# Designing a minibinder around a tyrosine on a NUDIX protein

A tyrosine sits on one loop of our target, a NUDIX domain-containing protein from Actinomycetota, and offers a binder both an aromatic ring and a stretch of backbone to hold. Our starting design is a minibinder of 66 residues in three helices. Every structure and every effect on binding described here comes from computation, with no experiment behind it.

Target sequence: MAATHPASGPRRQRVAVYGLCEDSEDRVLLVRAAPYLTVAGQWFLPGGGLDHGEDPASGLRREFSEETGLEVDVGDLRGVLSDVFELPDGADLHTIRIIYDIRSFSGALRDEVDGSSDVARWVPIQEAWELPLRPYVRRALSELR

Starting binder: SSEEILRKLQQAIRKLRRKLERNPESDDDESQVARALVKRFDANSKSSLTDREYYEASFIITHLFN

Folding the sequences together gives this model.
């Protein structure tokens, strides 16, 4: 938010959902941004934008399946974060990020093919701080666990 | 490689176009950002992008998906 300034273009909003998925060994599930993104190599929570009319839990299950291969049971709401970025075409994009716990999960972890992430990995919490985390992920791990 | 990275970006744009076609009457804010991107970069089916074009498409895709 510190970098915001008056935008010259339209103001847009999106809603996204993410899961804090921890296992019994104090590891958190993270995904890595694909090489073609401007944040390539940065790590984020499994999740993404909701389709119009899509319930948050449904969208989160969909994103988890796509990005990690896991089927998940969505748990309690942990919190809501937001940020604003000015896009190159002048639009101002405000993202509302709804963060849920993941109650349970099943299936085998796998990397997404041809998507916005390229690696899905269980990361011990202590080691997560050494990764290049997206800013909202750092906030979620420090404030919402 | 640079070629593979460009190919992946172009694939992401084509996937976004197909999603928009499945919901052609969607007019929410996210759809408007996505349509602008697709119109700008998919219509010409470029075999290469300038560094600036790559950065701009990548930046928009980053914030639409993450």
């Amino acid at each position: 938010m510190a970098a915001t300034h008056p935008a010259s273009g339209p103001r847009r909003q999106r809603v996204a959902v993410y899961g804090l998925c921890e296992d019994s060994e104090d590891r958190v599930l993270l995904v890595r941004a694909a090489p073609y993104l401007t944040v390539a190599g940065q790590w984020f929570l499994p999740g993404g934008g909701l389709d119009h009319g899509e319930d948050p839990a449904s969208g989160l299950r969909r994103e988890f399946s796509e990005e990690t291969g896991l089927e998940v049971d969505v748990g309690d709401l942990r919190g809501v974060l937001s940020d604003v970025f000015e896009l190159p075409d002048g639009a101002d994009l405000h993202t509302i990020r709804i963060i849920y716990d993941i109650r349970s999960f099943s299936g085998a972890l796998r990397d997404e093919v041809d998507g916005s992430s390229d690696v899905a990995r269980w990361v011990p919490i202590q080691e997560a701080w050494e990764l290049p985390l997206r800013p909202y992920v750092r906030r979620a791990l420090s404030e919402l666990r | 490689s640079s070629e593979e990275i460009l190919r992946k970006l172009q694939q992401a744009i084509r996937k976004l176009r197909r999603k928009l076609e499945r919901n052609p009457e969607s007019d929410d804010d996210e759809s408007q950002v996505a349509r602008a991107l697709v119109k700008r970069f998919d219509a010409n089916s470029k075999s290469s992008l300038t560094d600036r074009e790559y950065y701009e498409a990548s930046f928009i895709i980053t914030h639409l998906f993450n």

That tyrosine is the target's Y36, and helices 1 and 3 of the binder both meet it. All mutations are in the binder. Each variant is compared with the parent sequence, the best design up to that point.

## The acidic approach to helix 2

D28Q changes a binder loop residue that only grazes the target's H52. Binding under this mutation is predicted to be impaired. The glutamine packs on H52 and hydrogen bonds to the target backbone at L50 and H52, but helix 3 loses hydrogen bonds to the backbone of the target's Y36 and T38. The local gain may not cover the distant loss.

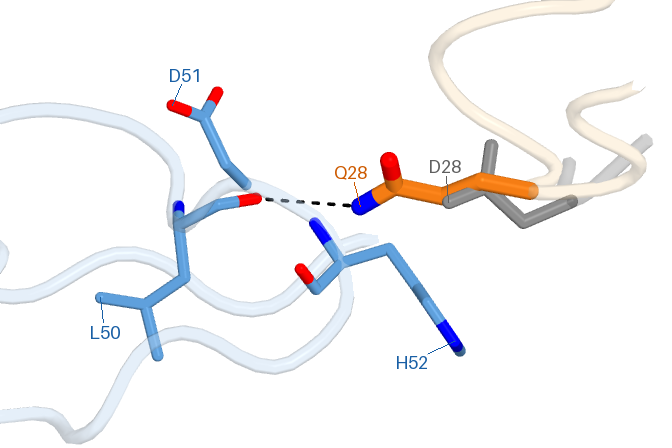
D28Q beside the target's L50, D51 and H52, with the old side chain gray, the new one orange and target residues blue. These views use one predicted model apiece and draw its polar contacts as dashes; the discussion ignores those that don't recur across predictions.

Next come D29Q and F59R. The binder's D29 forms a salt bridge with the target's R12 and hydrogen bonds to the backbone of Q13, while F59, on helix 3, rests against the target's T38, L87 and P88. Predicted affinity moves sharply downward, and no reliable pose emerges. Removing an ion pair could be responsible, as could pushing a charge onto a largely nonpolar patch.

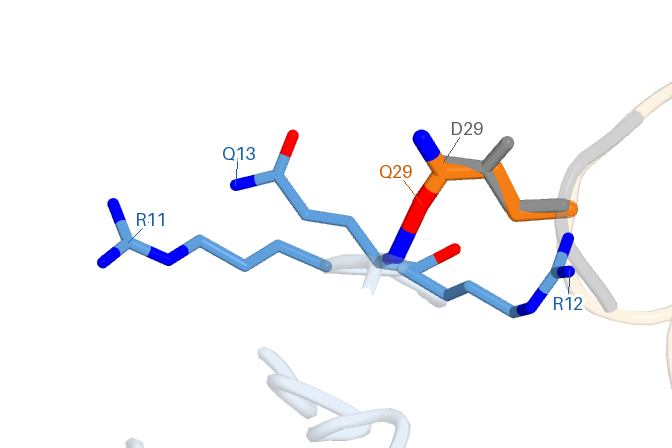
D29Q with the target's R11, R12 and Q13.

D29N changes the same aspartate, together with A36I, at a helix 2 alanine that brushes the target's D89. Modelled binding suffers badly, again without a trustworthy pose. Both D29 variants remove the negative charge facing R12, which suggests it matters, but each carries a second mutation.

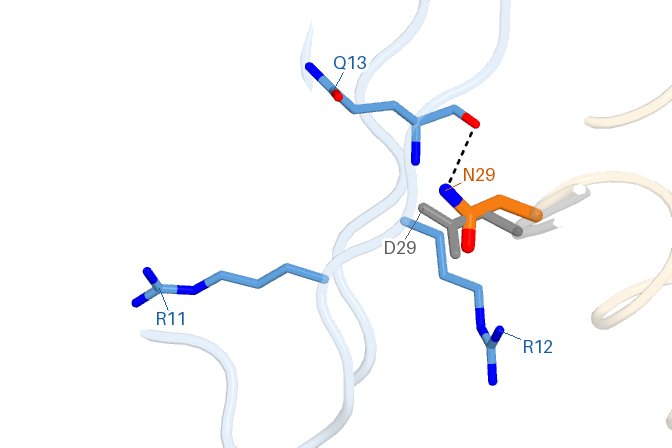
D29N with the target's R11, R12 and Q13.

L20I alters a helix 1 residue with no lasting target contact, and E30P replaces a glutamate paired with the target's R14. Engagement of the target is expected to wane, and the binder cannot be placed with confidence. Proline removes the charge and lacks the backbone NH that helices use, making it a plausible culprit, though L20I may contribute.

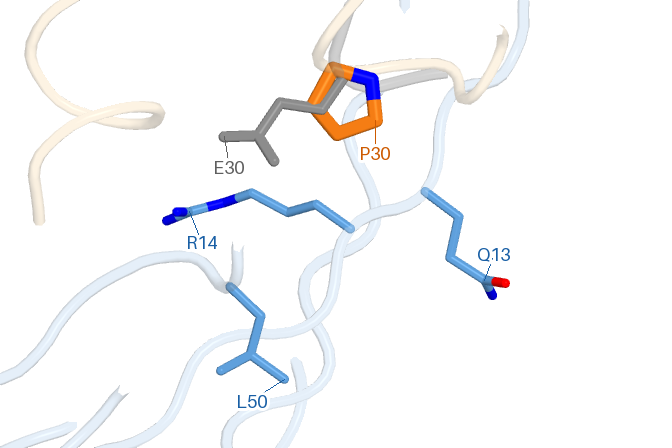
E30P with the target's Q13, R14 and L50.

## Helix 1 and the C-terminus

K15Y changes a helix 1 lysine with no steady partner. It comes with N66H at the binder's last residue, which packs on the target's F44 and hydrogen bonds through its backbone to Y18 and R97. Against the parent sequence, the pair is predicted to make a far better binder, and both mutations are carried forward.

The pose shifts. Y15 lies on the target's G115 and S116, while H66 keeps F44 and Y18 and adds S116 and the target's R14. The binder's Q11 now meets Y36 as I5 and L9 leave it, and its R18 reaches the target's D114. Flat rings probably suit a loop of such small residues, though the credit cannot be divided.

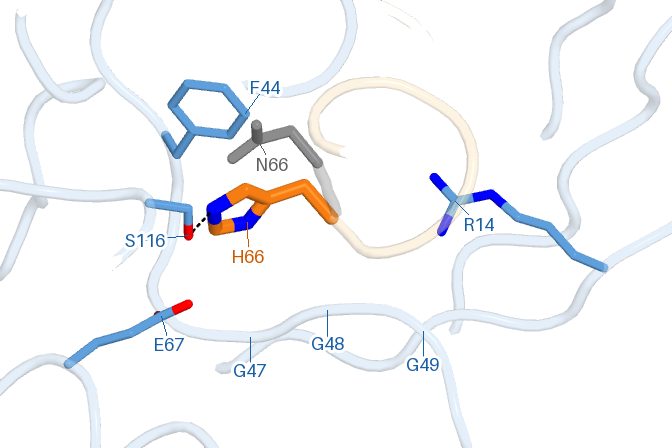
N66H among the target's R14, F44, G47, G48, G49, E67 and S116.

K8E and A12W replace helix 1 residues that both pack on the target's Y36. Binding is predicted to be severely impaired, and no dependable pose is found. Tryptophan may not fit where alanine did, and the charge reversal could be unwelcome near the target's acidic D114.

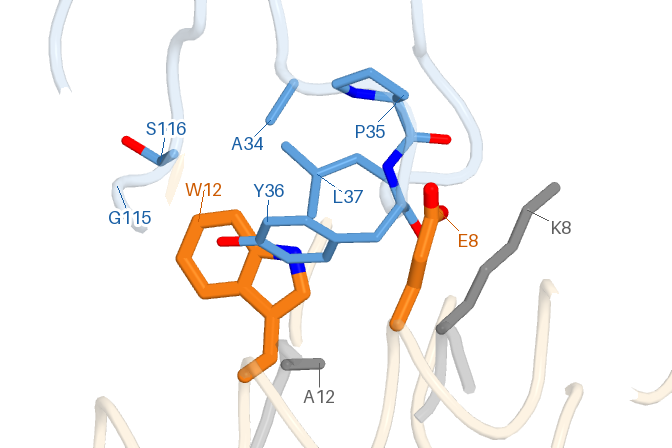
A12W and K8E laid onto the earlier pose, near the target's P35, Y36, L37, G115 and S116.

## The charged rim around D51 and E66

S31Y replaces a helix 2 serine that has no consistent contact with the target. Computed affinity moves upward, and the mutation joins the parent sequence. The tyrosine hydrogen bonds to the target's D51, presumably spanning a gap that serine cannot. The gain comes despite the binder's D28 and E30 drawing near that same negative charge, and K19 losing a salt bridge to the target's E66.

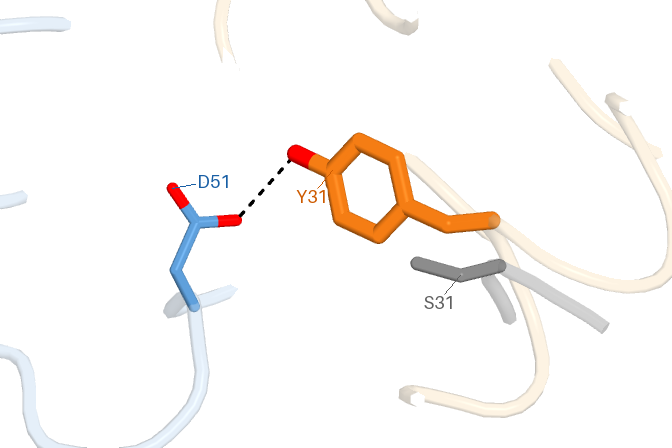
S31Y with the target's D51.

R22E reverses a helix 1 charge that pairs with the target's E66 but also sits near its like-charged R62. Predicted binding is essentially unaffected, so R22 stays. The glutamate finds no steady partner, while the binder's K19 takes up E66. A lost attraction, a relieved repulsion and a substitute salt bridge may roughly cancel.

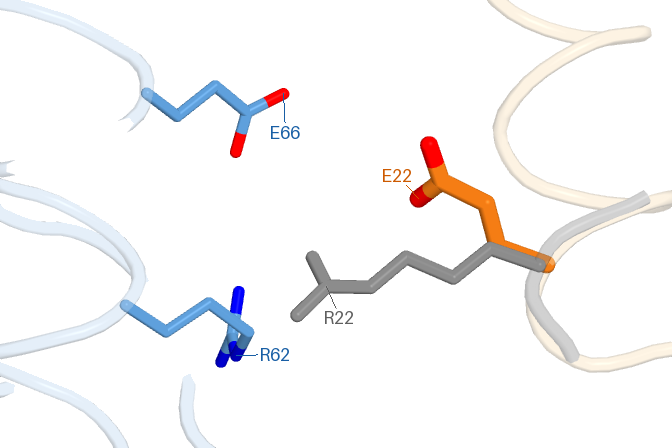
R22E with the target's R62 and E66.

N23K, E30A and F65M arrive together. The binder's N23 skims the target's D51, E30 sits close to that same acid, and F65 makes a backbone-to-backbone hydrogen bond with the target's G49. Modelled engagement persists about unchanged, and none is kept. K23 forms a salt bridge with D51 and A30 removes a repulsion, but Y31 loses its bond to D51, perhaps offsetting both. M65 keeps the G49 bond, which needs no aromatic ring.

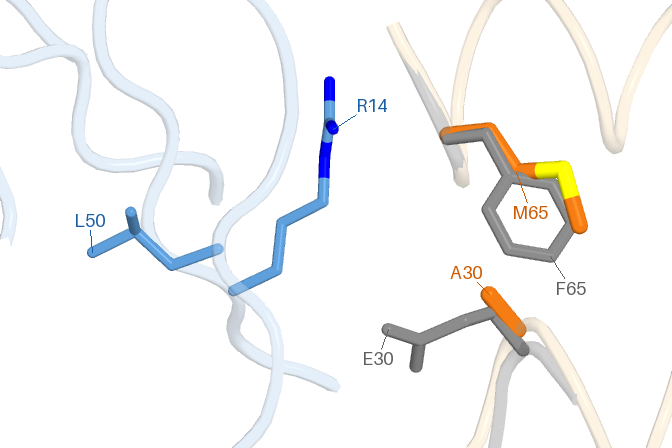
F65M and E30A with the target's R14 and L50.

## Helix 3 between the Y36 and P88 loops

Y54H and Y55L replace neighboring binder tyrosines. Y54 packs on the target's Y36 and T38 and hydrogen bonds to their backbones, and Y55 leans on T38. The pair is predicted to leave the binder about as good as before and is not adopted. H54 retains the bond to Y36, and L55 settles on the target's P88, so this edge seems to accept more than one arrangement.

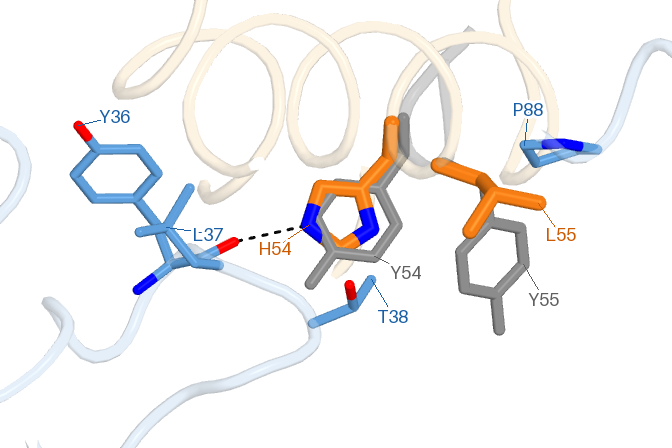
Y54H and Y55L with the target's Y36, L37, T38 and P88.

F59Y and T62N come next. The binder's F59 now packs on the target's F85, L87 and P88, and T62 on its V39. Binding is expected to be strongly impaired. Y59 keeps only P88, N62 stays on V39 and adds a hydrogen bond to the target's T38, and the binder's H66 loses bonds to the target's Y136 and L45 backbone. Both mutations add polarity against nonpolar residues, a likely cost that the new bond does not repay.

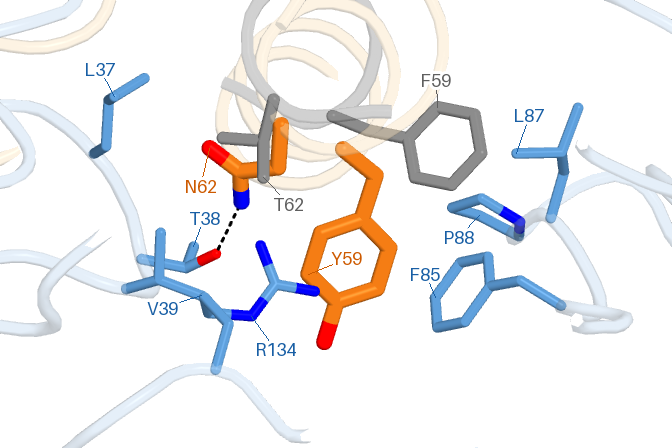
T62N and F59Y with the target's L37, T38, V39, F85, L87, P88 and R134.

## The helix 1 face and the binder's body

K8I replaces, on its own, the helix 1 lysine lying against the target's Y36. Predicted affinity moves steeply downward. The isoleucine packs on both P35 and Y36, but the pose shifts and the binder's Y15 leaves the target's G115. A branched, rigid side chain may gain local packing at the expense of the whole helix's placement.

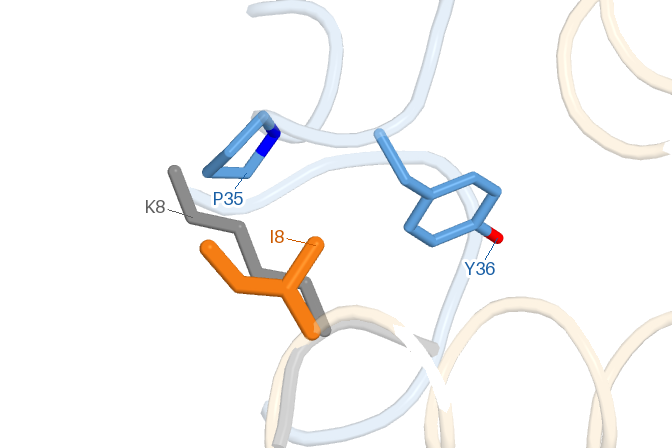
K8I with the target's P35 and Y36, the old binder laid onto the new pose.

R14K, R18K and L64M form one variant. The binder's R14 only just reaches the target's D114, while R18 packs on it and hydrogen bonds to its backbone. L64 rests on the target's L93, with its backbone bonded to the target's R14. Modelled binding improves, and all three are carried forward. K14 forms a salt bridge with D114 as K18 recedes, and M64 keeps the backbone bond while moving onto the target's L87. The binder's D29 also regains its salt bridge with R12. Better charge pairing and a flexible nonpolar side chain could both help.

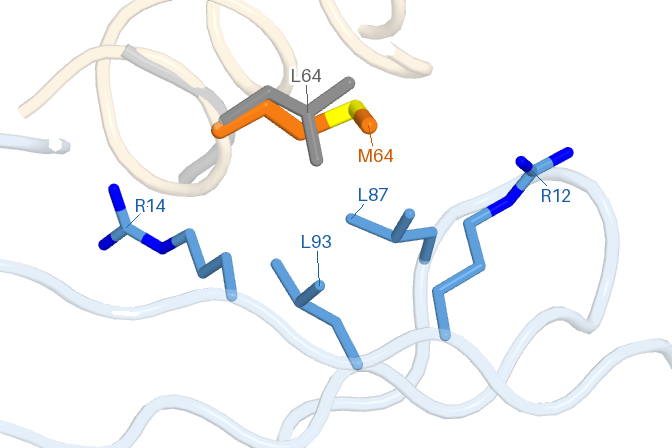
L64M with the target's R12, R14, L87 and L93.

F41A trims a helix 2 phenylalanine that makes no steady target contact. Engagement is predicted to wane. The alanine has no partner either, yet the binder's H66 loses the target's F44, L45 and Y136 and turns to S116. Direct contacts do not explain this; the ring may support the binder's own fold.

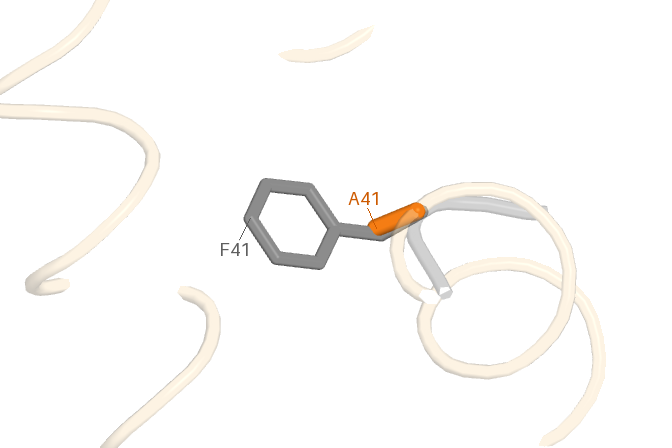
F41A, with no target residue close enough to be drawn.

## The close contacts of helix 3

T62V swaps a hydroxyl for a methyl group where the binder packs on the target's V39. It is predicted to leave binding about unchanged, and T62 stays. Valine packs on both L37 and V39, suggesting that a compact shape matters more here than the hydroxyl.

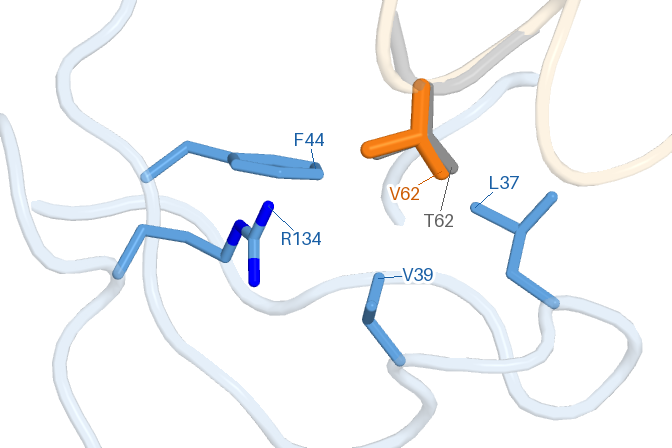
T62V with the target's L37, V39, F44 and R134.

Y15W enlarges the binder's ring on the target's G115 and S116, and F65I changes the residue whose backbone bonds to the target's G49. Computed binding is heavily impaired. W15 keeps the same partners, but I65 loses the G49 bond, and the binder's D28 loses the target's H52. Isoleucine branches next to the backbone and may distort it where phenylalanine and methionine do not, although the tryptophan could share the blame.

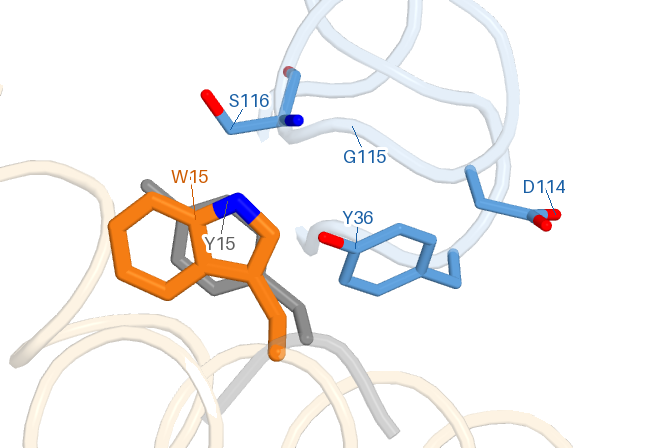
Y15W with the target's Y36, D114, G115 and S116.

S58W replaces a binder serine tucked against the target's L37 and T38, hydrogen bonded to both the side chain and backbone of T38. Expected affinity moves far downward, and no credible pose remains. Tryptophan removes the hydroxyl and probably has no room against this loop.

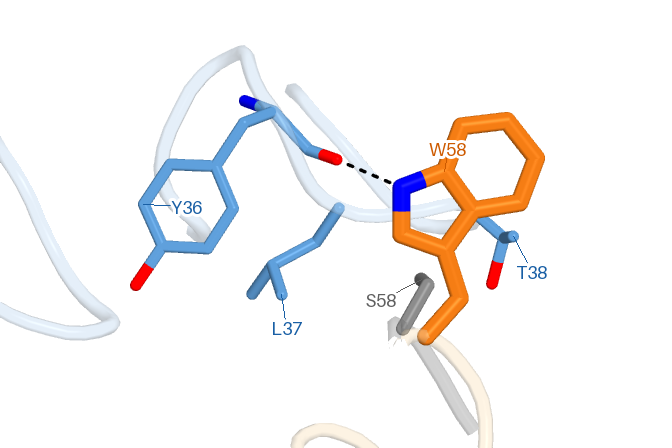
S58W with the target's Y36, L37 and T38.

## What this target wants

The best design carries R14K, K15Y, R18K, S31Y, L64M and N66H. It is predicted to bind far better than the start, with a confidently modelled interface.

Final binder: SSEEILRKLQQAIKYLRKKLERNPESDDDEYQVARALVKRFDANSKSSLTDREYYEASFIITHMFH

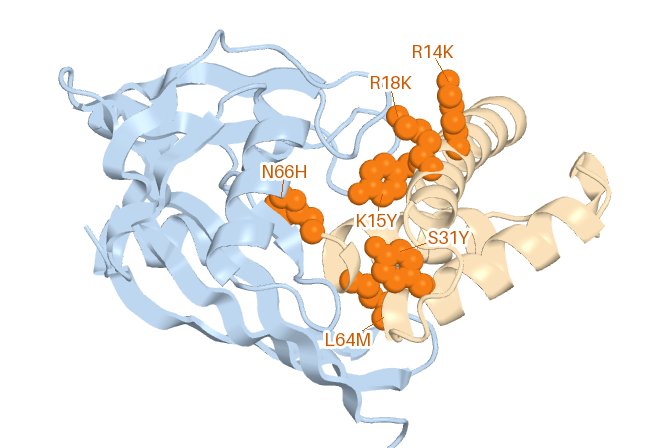
The final complex, with the target pale blue, the binder pale orange and side chains that differ from the start as orange spheres.

The predictions favor a close fit to the target's loop from Y36 to V39: lysine at binder position 8, a small serine at 58, compact threonine or valine at 62, and probably alanine at 12. Positions 54 and 55 are more forgiving. The target's F85, L87 and P88 appear to prefer nonpolar partners, such as the binder's F59 and M64.

Around that anchor, the favored binder has lysine at 14 for the target's D114, tyrosine at 15 over G115 and S116, aspartate at 29 for R12, and tyrosine at 31 reaching D51. Its tail bonds to G49 through the backbone of residue 65 and sets H66 against the target's F44 and Y136. Several of these preferences rest on combined mutations and are less certain.

The predictions argue against bulk in the tight spots, isoleucine at 8 and possibly 65, added polarity on the nonpolar patches, proline in helix 2, and trimming the binder's F41. They also caution against judging a mutation by its new contacts alone, since these can cost others across the interface.